The target is a DUF3870 domain-containing protein from Actinomycetes.

Target sequence: MGREIIVTGYAKMPTGTMVRALYGTLAMGARVDIETHTIIEGWASLFAPQTQKWVSELLTGRNLMSDDTEFVDRIQRDYWGSAQGAICQCYRDMVRRYRETYARQEAGSTSQHGSTPATQTGDESPMP

Starting minibinder sequence: SPLADKLSPAQIARLKEVAKAPDSEFEKLAIEGTREVEKELGDPEVAFRALPFVFAYRVSPKMGELFLNQ

Modelled complex:
């Protein structure tokens, strides 16, 4: 049974010397165990290999539903680059998206109750 | 729709090779490779997802495949 999901987060980067189609946007993603709400693997679109590896390692094990402040605390304490704020914002965006999506799935599961009227098959579109 | 439905097999293979690039070449190859795919597609929404796919696949093939097919 698949108990893992992918969640992403985005933030605007400070302007720099690089120009591309995704100019100024930092992306982050994580494979998450939805039973524990913990990140199994994560990445951020930071091109410096040591920074990318460091951030990936720091993401591993973070809990997206609890008051786990370790990621943000470590970035604020130990990452003195111009992208510090963007990295934190990107992570917070990912946490918010995870919580919102998880809540919607739980609400969708509970609103799928069986009504057994005498007839009528409901070949309905998915509920909004 | 999944990114896998929007990219050709050749484009996917090229992005996977970019994801495997040595650390010293990664930034250059990632920027060049995603720009080439962007130009070939002409669709900014698909191109926007190519770079995140490269980063995801570089972390692990499993994460990359999940991203590609989600």
């Amino acid at each position: 049974m698949g108990r893992e999901i992918i969640v992403t987060g985005y933030a605007k980067m400070p302007t720099g010397t690089m120009v591309r189609a995704l100019y100024g946007t930092l992306a982050m993603g994580a494979r998450v165990d939805i039973e524990t709400h913990t990140i199994i693997e994560g990445w951020a679109s930071l091109f410096a290999p040591q920074t990318q590896k460091w951030v990936s390692e720091l993401l591993t094990g973070r809990n997206l539903m609890s008051d786990d402040t370790e990621f943000v605390d470590r970035i604020q304490r130990d990452y003195w680059g111009s992208a510090q704020g963007a990295i934190c914002q990107c992570y917070r965006d990912m946490v918010r998206r995870y919580r919102e999506t998880y809540a919607r799935q739980e609400a969708g599961s509970t609103s799928q109750h069986g009504s057994t009227p005498a007839t009528q098959t409901g070949d309905e579109s998915p509920m909004p | 729709s999944p990114l896998a439905d929007k990219l050709s097999p050749a484009q996917i293979a090229r992005l996977k090779e970019v994801a495997k690039a040595p650390d010293s070449e990664f930034e250059k190859l990632a920027i060049e490779g995603t720009r080439e795919v962007e130009k070939e597609l002409g669709d900014p929404e698909v191109a926007f997802r190519a770079l995140p796919f490269v980063f995801a696949y570089r972390v692990s093939p499993k994460m990359g495949e999940l991203f590609l097919n989600q």

All structures and outcomes below come from computational prediction of the binding interface, and none has been measured.

## Variant 1: Thr34 and Ala56

The model says that mutating binder Thr34 to Glu and Ala56 to Leu greatly weakens the interface. Thr34 has no steady target contact, whereas Ala56 lies against the target's Trp43. Leucine may crowd that ring, but the variant cannot be placed with confidence, so the cause is uncertain. The starting sequence remains the working design, the one on which each variant is built and against which it is judged.

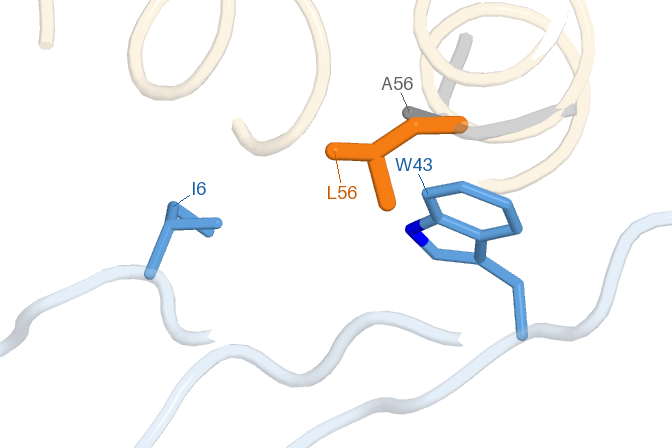
Ala56 to Leu near target Ile6 and Trp43, with the old side chain gray, the new one orange and target residues blue. These views use one predicted model apiece and draw its polar contacts as dashes; the text goes by what most predictions agree on, which may be fewer bonds.

## Variant 2: Asp23

Asp23 to Asn in the binder produces about equivalent predicted binding. The amide still rests on target Pro49 but gives up the salt bridge to Lys53, suggesting that this charge pair contributes little. The mutation is not retained.

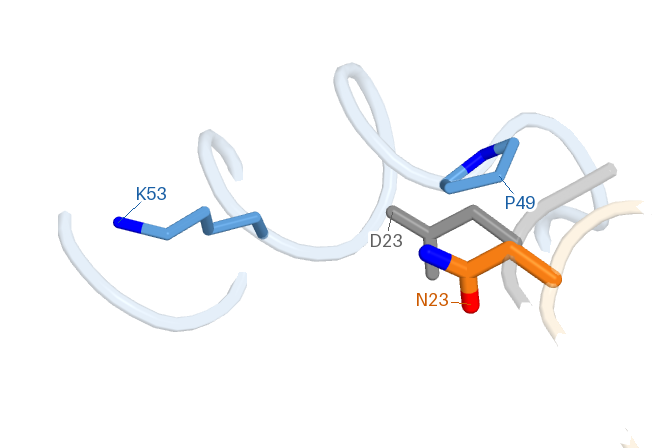
Asp23 to Asn beside target Pro49 and Lys53.

## Variant 3: Phe48 and Leu66

Following Phe48 to Leu and Leu66 to Phe, predicted affinity decreases sharply. Leu48 loses the ring's contacts with target Tyr10 and Leu22, and Phe66 keeps target Ile6 but not Arg31. The whole binder shifts, also losing its Ser60 hydrogen bond to target Glu41 and its Pro52 contact with Trp43. Either mutation could be responsible, and both are discarded.

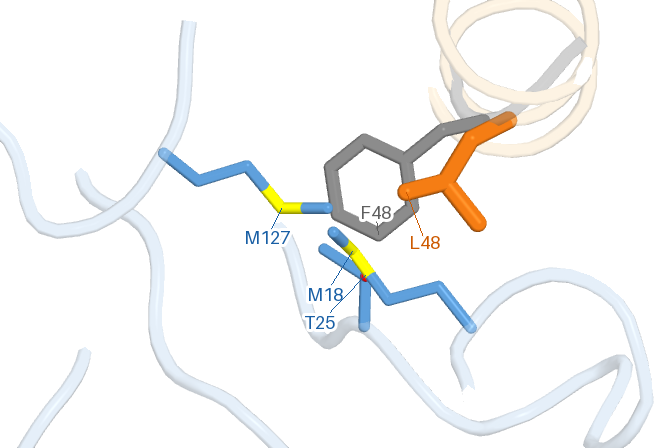
Phe48 to Leu near target Met18, Thr25 and Met127, with the old binder superimposed on the new pose.

## Variant 4: Phe26 and Leu66

For Phe26 to Trp with Leu66 to Phe, the model returns severely impaired binding. Phe26 only grazes target Phe47, while Leu66 lies against Ile6 and Arg31; the variant's own contacts cannot be modelled reliably. Phe66 appears in two poor variants, hinting that a ring fits badly here, though neither isolates it. The working design stands.

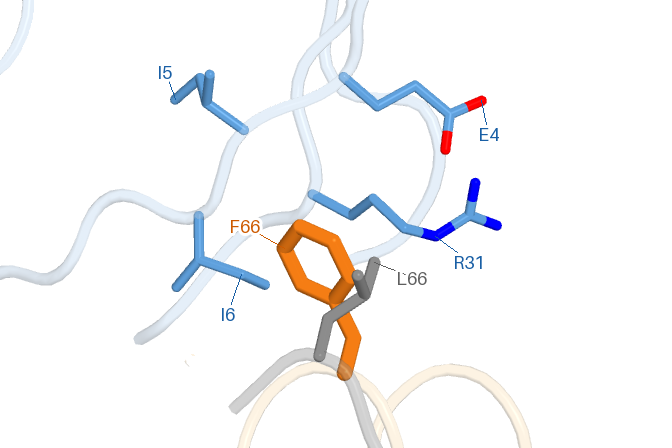
Leu66 to Phe near target Glu4, Ile5, Ile6 and Arg31.

## Variant 5: Glu27 and Leu51

With Glu27 to Asp and Leu51 to Lys, the predicted interface is far worse than the working design's. Both original side chains contact target Phe47. Shortening one and charging the other plausibly strips nonpolar cover from that ring, although no dependable arrangement emerges to confirm this. Neither is kept.

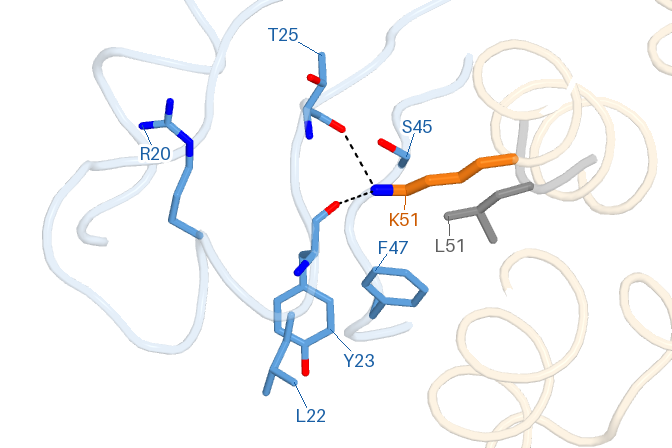
Leu51 to Lys among target Arg20, Leu22, Tyr23 and Phe47.

## Variant 6: Phe48 and Met63

According to the model, Phe48 to Arg with Met63 to Leu weakens the interface. Arg48 holds no steady contact in place of those with target Tyr10 and Leu22. Leu63 retains target Glu41 and Trp43 and adds Arg31, but loses Ile6, Gly29 and Ala30, perhaps because it lacks methionine's flexible reach. The pair is set aside.

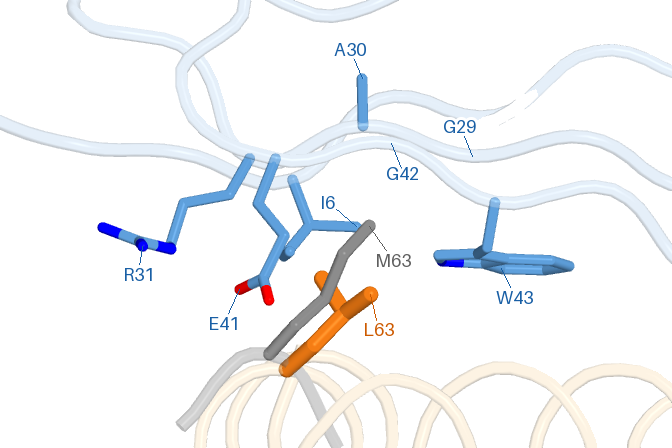
Met63 to Leu among target Ile6, Gly29, Ala30, Arg31, Glu41 and Trp43.

## Variant 7: Pro44 and Pro52

Pro44 to Glu together with Pro52 to Tyr produces tighter predicted binding. Position 44 has no steady target contact before or after. Pro52 touches only target Trp43, whereas tyrosine also reaches Tyr10 and Ala27, while binder Phe48 lets go of Tyr10. The wider coverage may explain the gain, but replacing either proline could also affect the binder's third helix. Both mutations enter the working design.

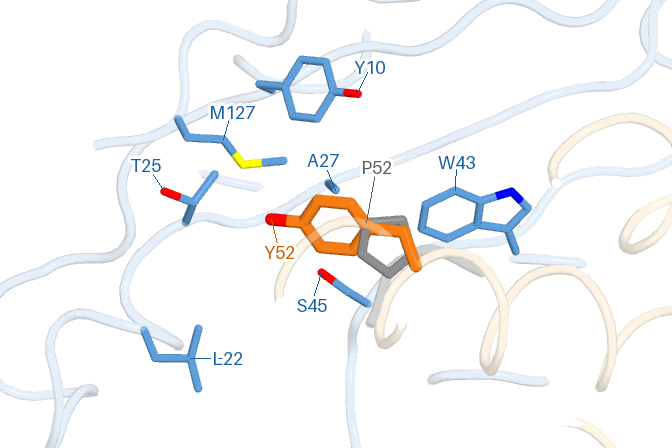
Pro52 to Tyr near target Tyr10, Ala27 and Trp43.

## Variant 8: Phe26 and Ala30

After Phe26 to Glu and Ala30 to Gly, computed affinity falls steeply. In the working design, Phe26 sits against target Phe47 and Ala30 brushes it. The variant has no reliable placement, but the mutations remove nonpolar surface, and glycine may also loosen the second helix. Both are dropped.

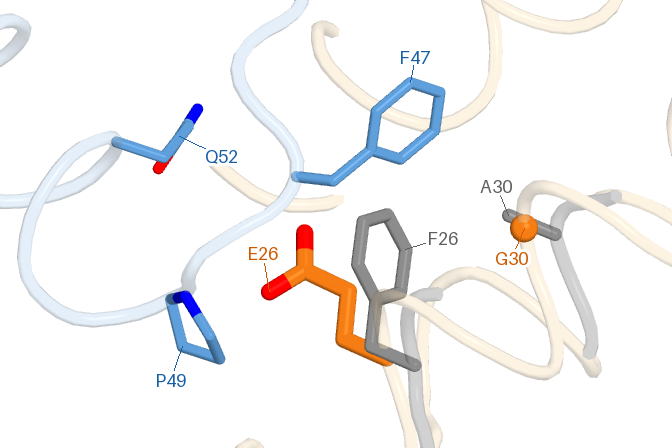
Phe26 to Glu and Ala30 to Gly near target Phe47, Pro49 and Gln52.

## Variant 9: Leu66 and Gln70

The prediction for Leu66 to Pro with Gln70 to Val is impaired binding. Pro66 keeps target Ile6 but loses Arg31, and Val70 gives up a marginal contact with Thr121. Binder Phe67 now meets target Ile6 and Thr8, apparently without compensating. Proline may distort the fourth helix, though its effect is not isolated. The working design is unchanged.

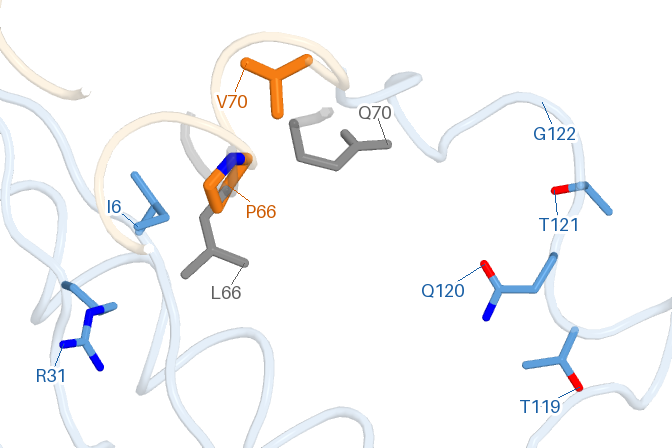
Leu66 to Pro and Gln70 to Val near target Ile6, Arg31 and Thr121.

## Variant 10: Val59

With Val59 to Lys, the modelled interface is about as good as before. Lysine stays against target Glu41 and trades Trp43 for Gly42 and a hydrogen bond to Ser56, while binder Ile31 loses target Phe47. These changes appear to balance, and valine stays.

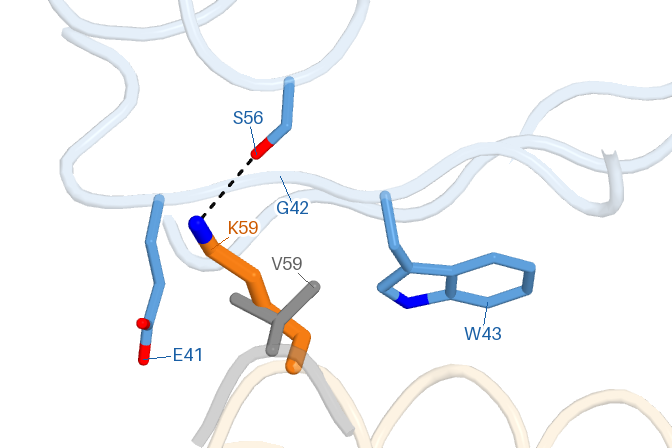
Val59 to Lys near target Glu41, Gly42, Trp43 and Ser56.

## Variant 11: Asp23

The model indicates that Asp23 to Tyr weakens the interface. Both residues touch target Pro49, so the ring adds no partner. Binder Ile31 loses target Phe47, but it also does so in the neutral Variant 10, leaving the decline poorly explained. Since asparagine is tolerated, bulk seems a likelier cause than lost charge. Aspartate is retained.

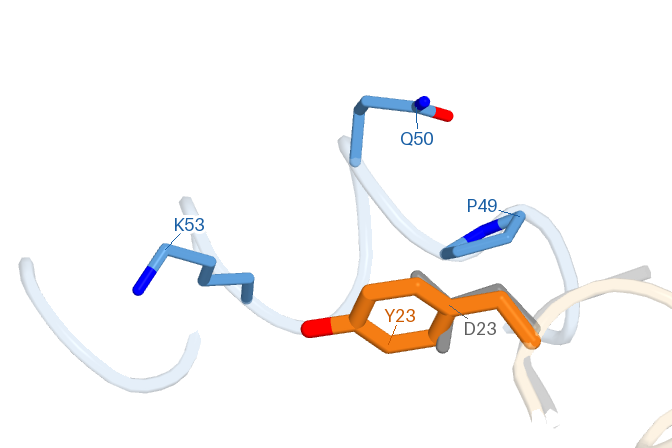
Asp23 to Tyr beside target Pro49, Gln50 and Lys53.

## Variant 12: Leu51 and Val59

Leu51 to Arg combined with Val59 to Trp gives looser predicted binding. Arg51 leaves target Phe47 for Leu22 and Tyr23, hydrogen bonding to the Leu22 backbone. Trp59 leaves target Glu41, keeps Trp43, bonds to the Gly42 backbone and reaches Gln52, Lys53 and Ser56. Meanwhile, binder Ile31 loses target Phe47, and Tyr52 moves from Trp43 toward Tyr23 and Thr25. The new contacts seem not to repay the lost aromatic packing, and neither mutation is kept.

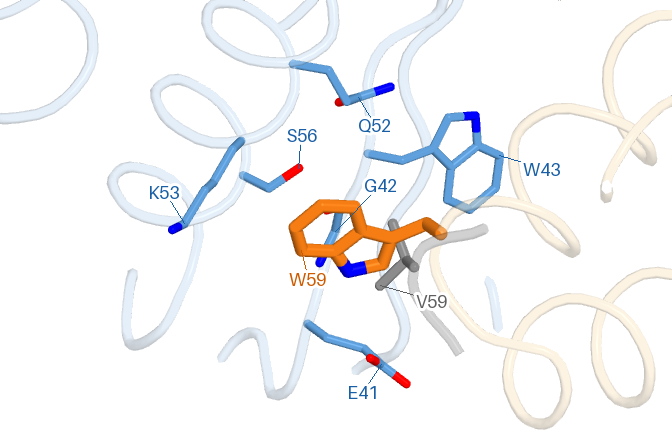
Val59 to Trp among target Gly42, Trp43, Gln52, Lys53 and Ser56.

## Variant 13: Tyr52 and Arg58

Following Tyr52 to His and Arg58 to Lys, predicted affinity increases. His52 keeps target Ala27 and Trp43 but loses Tyr10, and Lys58 rests against target Gln52 without arginine's hydrogen bond. These losses do not explain a gain, although a subtle reseating might: binder Glu38 now meets target Tyr23, and Phe48 meets Thr25. Both mutations are carried forward, their separate effects unknown.

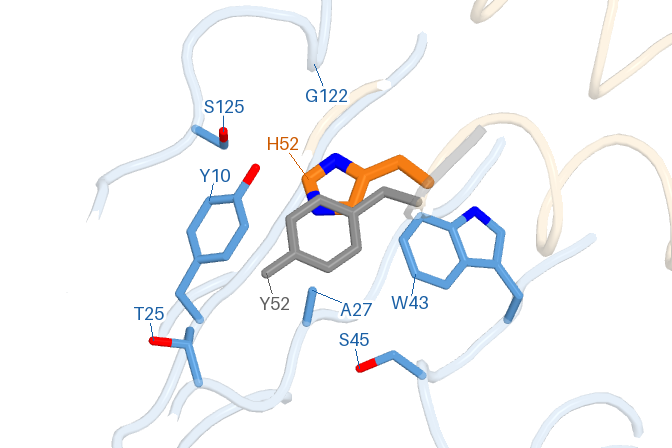
Tyr52 to His near target Tyr10, Thr25, Ala27 and Trp43.

## Variant 14: Val59

For Val59 to Lys on this updated design, the model reports essentially unaltered binding. Lysine again keeps target Glu41 and exchanges Trp43 for a hydrogen bond to Ser56, apparently an even trade. Valine remains.

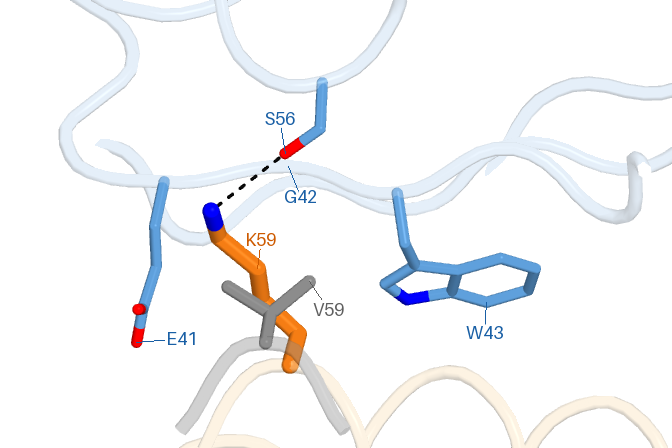
Val59 to Lys beside target Glu41, Trp43 and Ser56.

## Variant 15: His52

With His52 to Glu, the predicted interface is better than the working design's. Glutamate preserves the contacts with target Ala27 and Trp43, and both touches and hydrogen bonds to Tyr10. Its methylenes probably supply the packing while its carboxylate accepts the tyrosine hydroxyl. Binder Arg35 also gains a hydrogen bond to target Tyr23, Phe48 reaches Ala27, and Met63 reaches Gly29. Glu52 joins the working design.

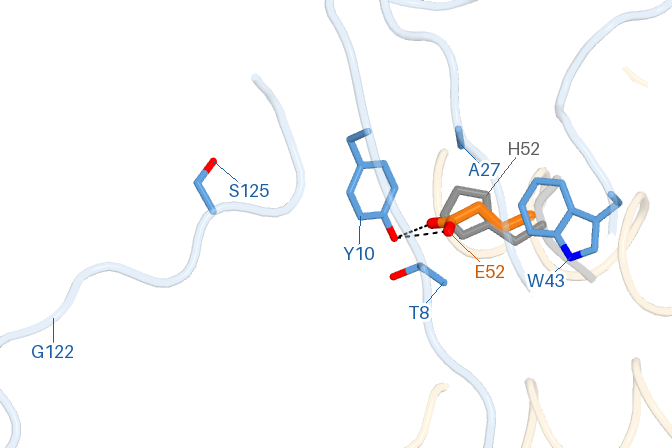
His52 to Glu near target Thr8, Tyr10, Ala27 and Trp43.

## Variant 16: Val59

The model says that Val59 to Leu leaves the interface about as strong. Leucine keeps target Glu41 and Trp43 and adds Gly42. As with lysine, reaching further brings no evident benefit, so the mutation is not adopted.

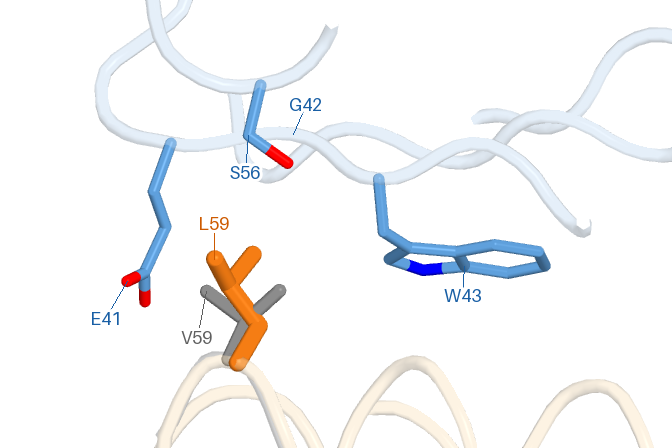
Val59 to Leu beside target Glu41, Gly42 and Trp43.

## Variant 17: Phe48 and Leu51

Phe48 to His with Leu51 to Trp produces much looser predicted binding. Phe48 spans target Tyr10, Tyr23, Thr25 and Ala27, of which histidine keeps only Tyr23. Trp51 retains leucine's partners, target Leu22 and Phe47, but binder Ala30 loses Phe47 and Ile31 loses Arg20 and Leu22. Histidine may cover too little, or tryptophan may push the second helix away. Both are discarded.

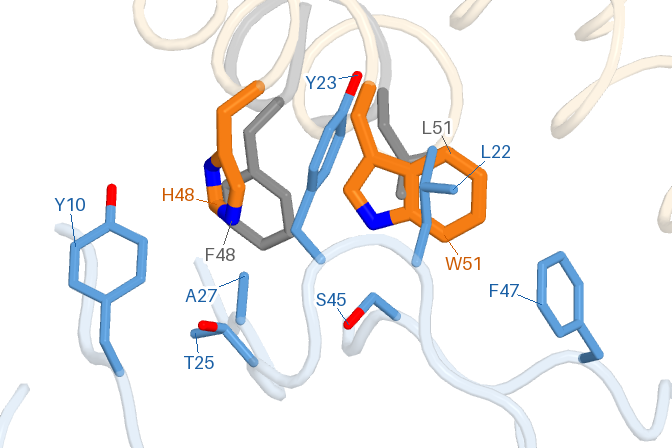
Phe48 to His and Leu51 to Trp among target Tyr10, Leu22, Tyr23, Thr25, Ala27 and Phe47.

## What the target favors

The best design is Variant 15, which carries Pro44 to Glu, Pro52 to Glu and Arg58 to Lys. Its interface is modelled with confidence and predicted to be far better than the starting one.

Final sequence: SPLADKLSPAQIARLKEVAKAPDSEFEKLAIEGTREVEKELGDEEVAFRALEFVFAYKVSPKMGELFLNQ

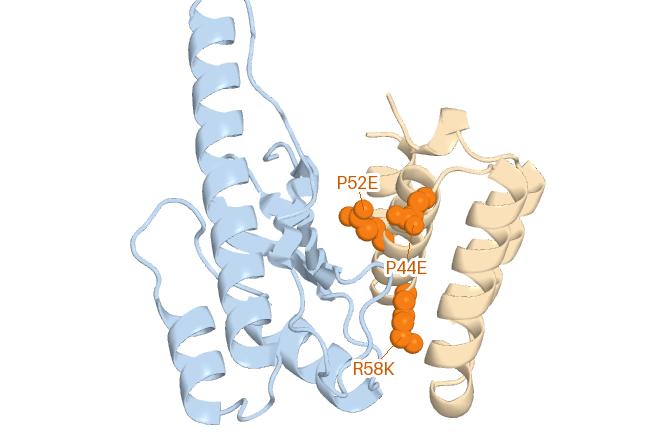
The final complex, with the target pale blue, the binder pale orange and side chains that differ from the start as orange spheres.

The predictions favor close, largely nonpolar packing around target Phe47 and Trp43. Binder Phe26, Ala30, Ile31, Leu51 and the Glu27 side chain surround Phe47. Phe55, never mutated, spans both rings, while Ala56 and Met63 lie against Trp43. The model also appears to prefer phenylalanine at binder position 48, flexible methionine at 63 and leucine at 66 against target Ile6, though the evidence comes from paired mutations.

Polar groups are favored where they find a partner without sacrificing packing. The clearest case is binder Glu52, which bonds to target Tyr10 while still touching Ala27 and Trp43. In the final model, binder Arg35 and Glu38 also bond to target Tyr23, Ser60 bonds to Glu41, and Glu27 and Lys62 pair with Arg20 and Glu4, respectively.

Binder position 59 tolerates valine, leucine or lysine, and position 23 accepts aspartate or asparagine. The predictions argue against tyrosine at 23 and, less directly, against charge at 26 or 51, extra bulk at 51, 56 or 66, and glycine at 30 or proline at 66 within the helices.